The target is the minor tail protein.

Target sequence: MNFFRGDAPYALTVAYTVPASNTAIVTNIVAANPGTTAGSVTVRLGGVPILPTVGVAAQGVLTLEINQVLAEGEEIEVQGSGSTCALHISGVEVV

Starting nanobody, numbered sequentially along the chain: QLQLVESGGGLVQPGGSLRLSCEASGSFLSIFWAAWYRQAPGKQRELVAWINDDGRTDYADSVKGRFTISRDNAKNTVYLQMNSLRPEDTAIYYCAAILRSRGHYTFHWGKGTPVTVSS

Predicted complex (target, then binder):
């Protein structure tokens, strides 16, 4: 279950909205910086910035385990700054 | 095993000060990133301040100049110094952190510590 996969955009962007009658559980976030300078990522879950401008070193990878429940209509929002990071957000969608 | 425990909340007069503490406990751990959030009755939990492993910080506009986040890595503890408190700062304050233990990073919430600012 992949809620978002791609480069973290420089503008705060809605990456996923929980479908009607569903629940989502975000279980893993990976931020990878293939560049030569530091980058940062922001991830908001249900309007709350769980990762506010969290740094990723040059050529570094942050792999984070979480267990955050999102109700129908709640969003995952993503943003990056500095060196561009690849961002992968995964979990389970429950009907 | 990995836990965050807040302390230091209480009742204080407007204009007063409090210092909140958040201790990370568990085996073989360090704090990678930490933050303070707050939730007033009937409102969504909001970010107040955060601190990186390199000491870089940021604050919500509503608390800039009044609150200071800091950390003591030897004690695995994060602090929030709250000065010039106002009634609108009344909330349950939650510590959150990304803890690194045995090569793994995990996100944790504390249980919260209530702060009441009133005459």

All structures and binding outcomes here were computed, and none was measured.

## Design 1: F32Y and H104R

The mutations evaluated were F32Y and H104R, and the result was a tighter predicted binder than the start. The starting nanobody had no reliable placement on the target. Now Y32 in CDR1 hydrogen-bonded to the backbone of target G55 and rested against target L62, while R104 in CDR3 formed a salt bridge with target E65. The added hydroxyl and positive charge could both have helped, but they arrived together, so neither gets sole credit. This became the current lead.

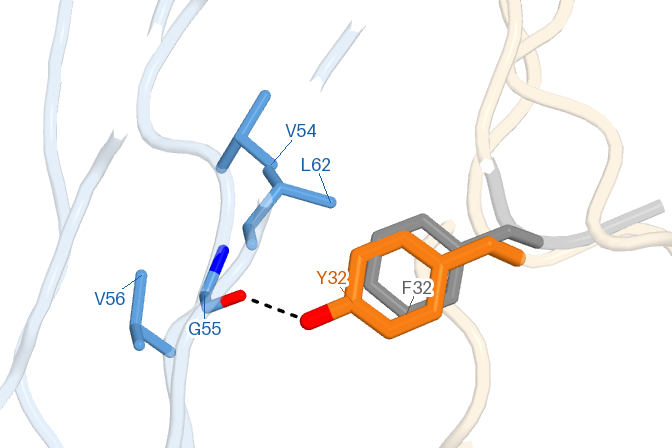
F32Y near target V54, G55, V56 and L62, with the old side chain gray, the new one orange and target residues blue. Only one of the repeated predictions is pictured each time, with dashes for its possible hydrogen bonds; the description keeps to bonds found in a majority of the models.

## Design 2: Y105V

Y105V came out as probably a much worse binder in the model. In the current lead, CDR3 residue Y105 lay against target L62 and L64 and shared a backbone hydrogen bond with target E65. The mutant had no convincing bound position, perhaps because valine, though hydrophobic, is too short to cover both leucines.

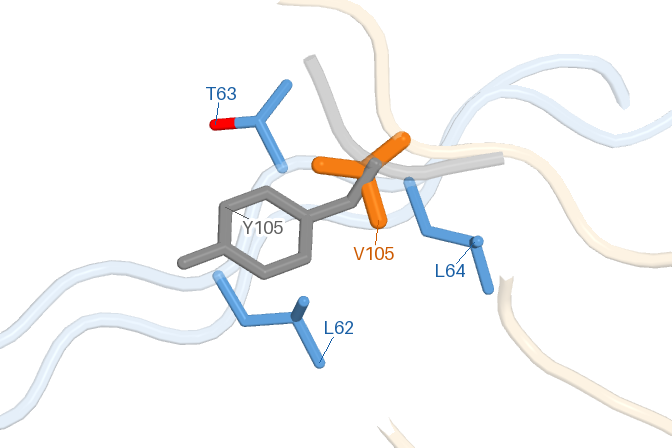
Y105V beside target L62, T63 and L64.

## Design 3: R104N

With R104N, the modelled complex seemed more loosely bound than the current lead. Arginine had paired with target E65, and without it the docking became uncertain. Asparagine is shorter and neutral, so losing the salt bridge is the likely cause.

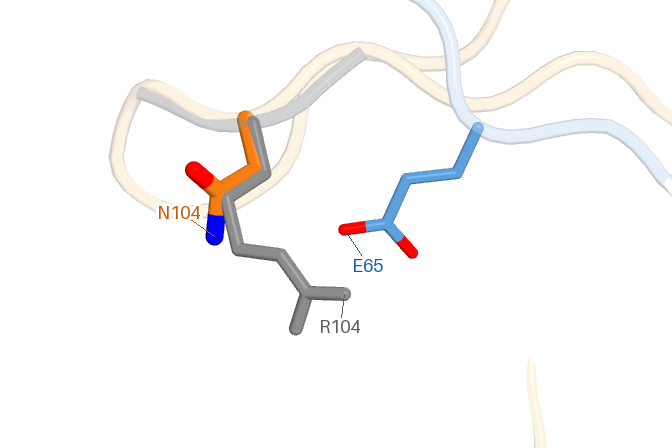
R104N next to target E65.

## Design 4: F28D

F28D was predicted to be strongly unfavorable for binding. F28 in CDR1 had no persistent contact with the target, yet the mutant could not be placed reliably. The contacts don't explain this, though the ring might support the loop's shape.

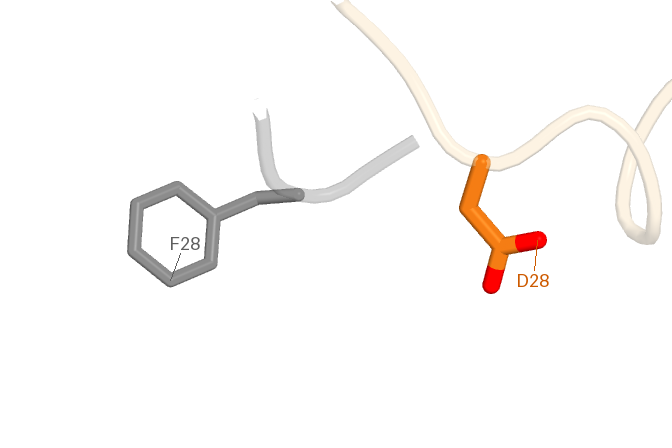
F28D laid onto the earlier design's pose, with no target residue close enough to draw.

## Design 5: F107E

Next came F107E, which gave a far looser predicted binder than the current lead. F107 in CDR3 had nestled among target I50, L64 and I66, its backbone hydrogen-bonded to that of target E65. Glutamate left no clear binding mode, probably because burying a charge among hydrophobic side chains is costly.

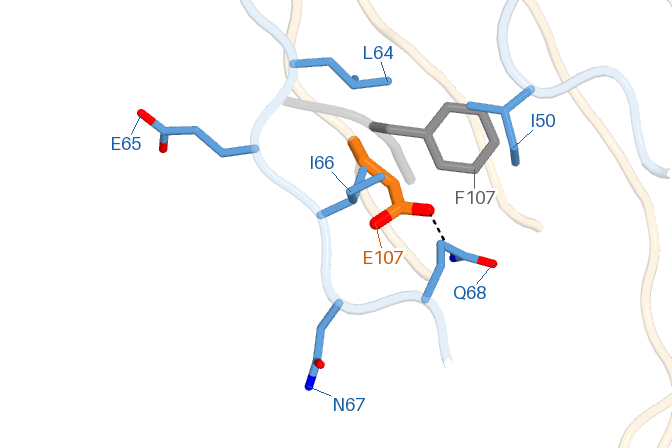
F107E among target I50, L64, E65, I66 and Q68.

## Design 6: R104N and T106I

R104N with T106I was computed to be probably a worse binder. Both original residues had engaged target E65, R104 through charge and T106 through packing, and the double mutant's placement was uncertain. R104N had already hurt alone; isoleucine did not rescue it, but its own effect was not isolated.

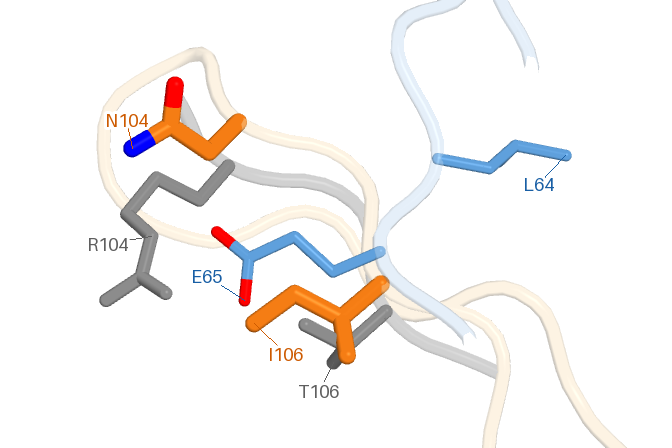
T106I and R104N near target L64 and E65.

## Design 7: F107D

With F107D, the predicted complex looked much more loosely bound. The ring that had met target I50, L64 and I66 gave way to a short carboxylate, and no dependable arrangement emerged. As with glutamate, this suggests that the patch tolerates negative charge poorly.

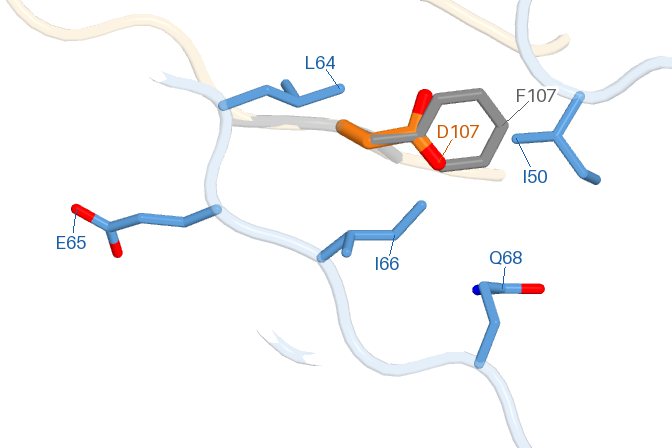
F107D laid onto the earlier design's pose, near target I50, L64, E65, I66 and Q68.

## Design 8: W33V

W33V was predicted to be strongly favorable for binding. Tryptophan at this CDR1 position had touched target P52 and V54, whereas valine touched only V54. Elsewhere, binder W50 and N52 gained hydrogen bonds to the backbones of target P52 and T53, respectively. Target I50 lost its backbone hydrogen bond with binder Y37 and its packing with binder W109.

Removing bulk plausibly let CDR2 settle against the target loop, a shift worth more than the contacts it cost. This became the current lead, carrying F32Y, H104R and W33V.

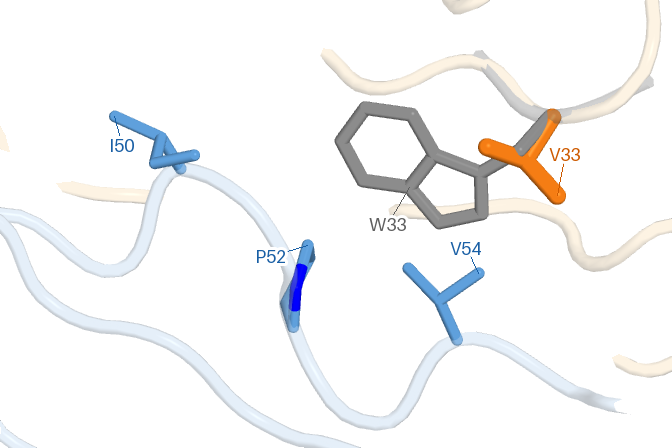
W33V near target I50, P52 and V54.

## Design 9: F107I

Here the mutation was F107I, and the result was a far looser predicted binder than the current lead. F107 now contacted target Q68 as well as I50, L64 and I66. Isoleucine kept the position hydrophobic but gave no trustworthy docking, so the ring's size and flat shape probably matter too.

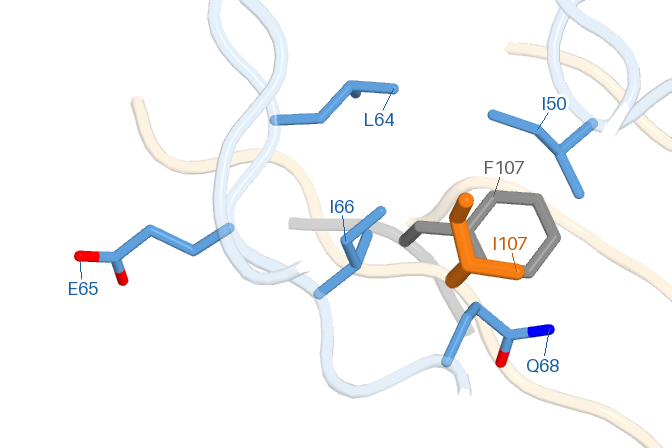
F107I among target I50, L64, E65, I66 and Q68.

## Design 10: N52Y

The model marked N52Y as probably a much worse binder. N52 in CDR2 had hydrogen-bonded to the backbones of target T53 and G55 and leaned on target V54. Tyrosine instead bonded to the backbone of target P52, and binder Y32 lost contact with target L62. The ring may be too large to sit where the compact amide did.

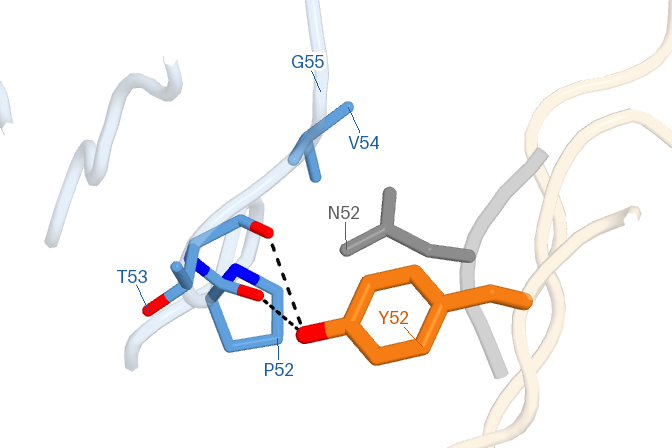
N52Y beside target P52, T53, V54 and G55.

## Design 11: R104L

With R104L, the computed complex seemed far more loosely held. Leucine cannot replace the salt bridge to target E65, and the nanobody's position became uncertain. Both polar and hydrophobic neutral replacements had now lost, pointing to a need for arginine's charge or reach.

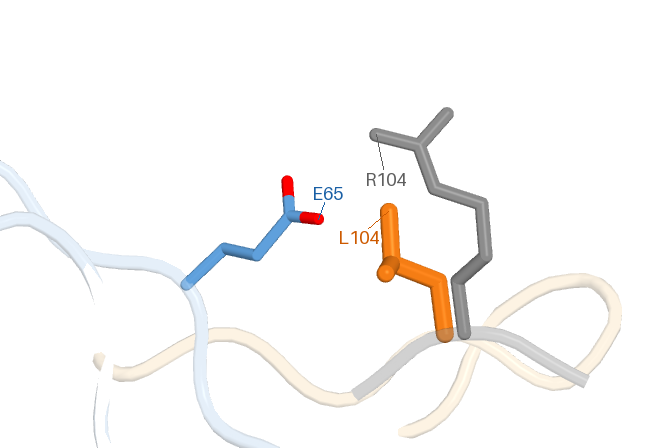
R104L next to target E65.

## Design 12: V33L and Y105N

V33L plus Y105N was strongly unfavorable for predicted binding. V33 had touched target V54, and Y105 had covered target L62 and L64; the mutant had no well-defined placement. Leucine might have restored crowding and asparagine might have sacrificed packing, but this pair cannot separate the two.

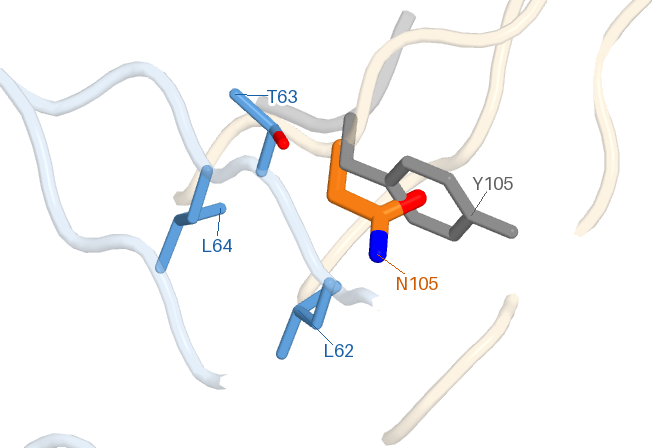
Y105N laid onto the earlier design's pose, beside target L62, T63 and L64.

## Design 13: Y105N

Y105N was then evaluated alone and gave a far looser predicted binder than the current lead. Again no reliable complex emerged, so this mutation sufficed for a large loss without V33L. Like valine, asparagine probably offers too little surface to target L62 and L64.

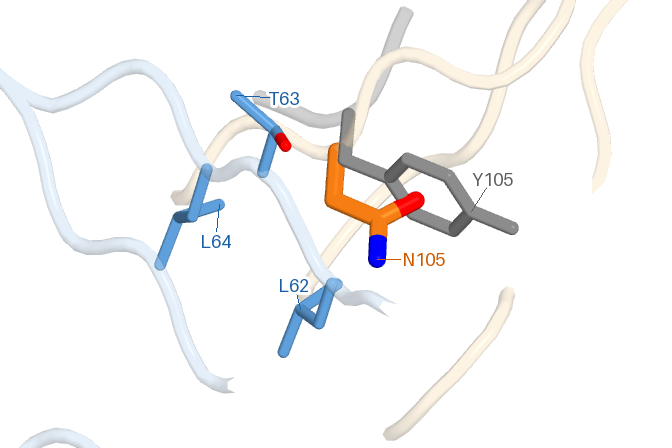
Y105N overlaid on the earlier design's pose, with target L62, T63 and L64.

## Design 14: N52D and Y105N

N52D together with Y105N was modelled as probably a much worse binder. Its docking was unresolved. Aspartate lacks the amide hydrogens that N52 could offer the backbone at target T53 and G55, but replacing the ring over target L62 and L64 was already very costly, so the effect of N52D remains unknown.

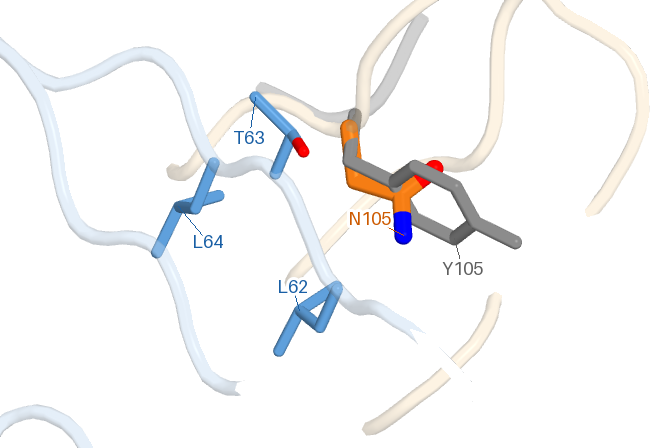
Y105N placed on the earlier design's pose, near target L62, T63 and L64.

## Design 15: Y32L

With Y32L, the modelled complex appeared much more loosely bound. Y32 had linked the backbone of target G55 with target L62, and the mutant found no convincing position. Leucine has neither the hydroxyl nor the ring, so it presumably cannot do both jobs.

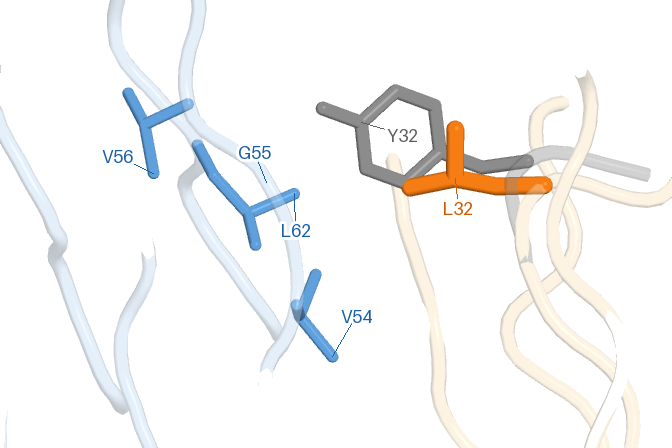
Y32L near target V54, G55, V56 and L62.

## Design 16: D53E

D53E was favorable for predicted binding. Aspartate at this CDR2 position had only grazed target G55, while glutamate sat against it. The charge was unchanged, so the extra methylene probably helped by adding reach. The mutation was carried into the current lead.

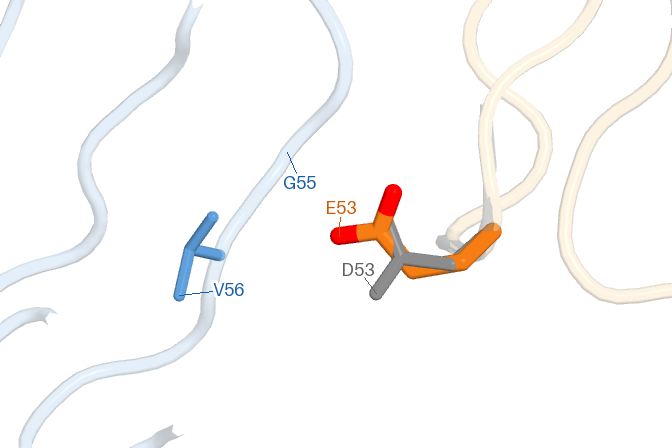
D53E beside target G55 and V56.

## Design 17: N52S

The mutation evaluated was N52S, and it gave a looser predicted binder than the current lead. Asparagine had hydrogen-bonded to the backbones of target T53 and G55, but serine kept no lasting target contact. Although polar, it is probably too short to span the gap.

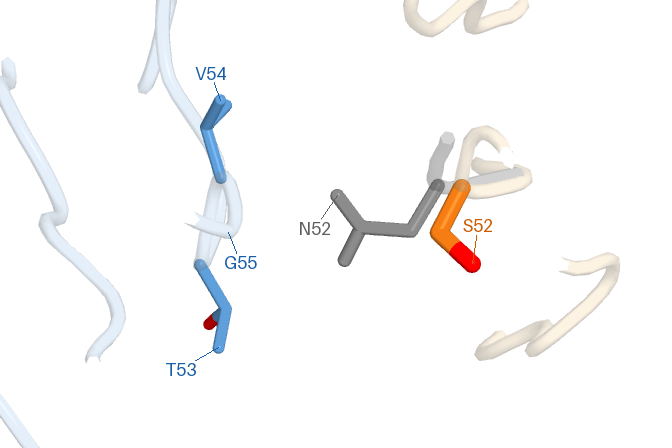
N52S near target T53, V54 and G55.

## What the predictions favor

The best overall was design 16, carrying F32Y, W33V, D53E and H104R. It had a confidently modelled interface and was predicted to bind far better than the start.

Its sequence: QLQLVESGGGLVQPGGSLRLSCEASGSFLSIYVAAWYRQAPGKQRELVAWINEDGRTDYADSVKGRFTISRDNAKNTVYLQMNSLRPEDTAIYYCAAILRSRGRYTFHWGKGTPVTVSS

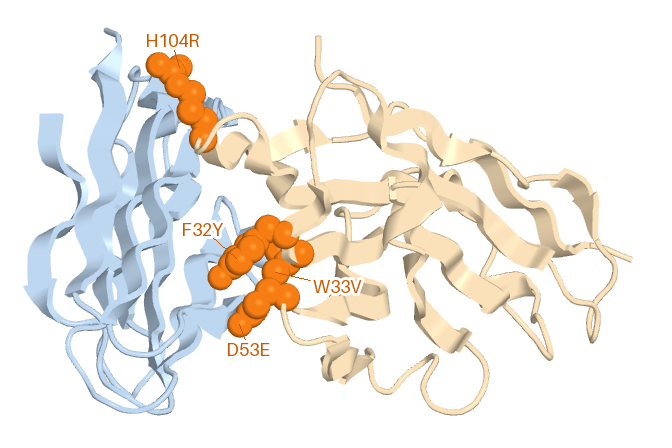
The whole final complex, with the target pale blue, the binder pale orange and side chains that differ from the start as orange spheres.

In CDR3, the predictions favor aromatic rings on the target's hydrophobic surface: Y105 over L62 and L64, and F107 against I50, L64 and I66. Both binder residues also pair their backbones with target E65, whose side chain suits a long, positive partner such as R104.

Around target P52 to G55, they favor well-sized side chains and hydrogen bonds to the target backbone. On the binder, that means tyrosine at 32, a small hydrophobic residue at 33, asparagine at 52 and glutamate's reach at 53. Binder Y37, Q44, L47, W50, I98 and W109 also made contacts but were never varied.

They argue against acidic or aliphatic replacements at binder position 107, small residues at 105, neutral ones at 104, leucine at 32, tryptophan at 33, and tyrosine or serine at 52. They also favor phenylalanine over aspartate at 28, even without a steady target contact.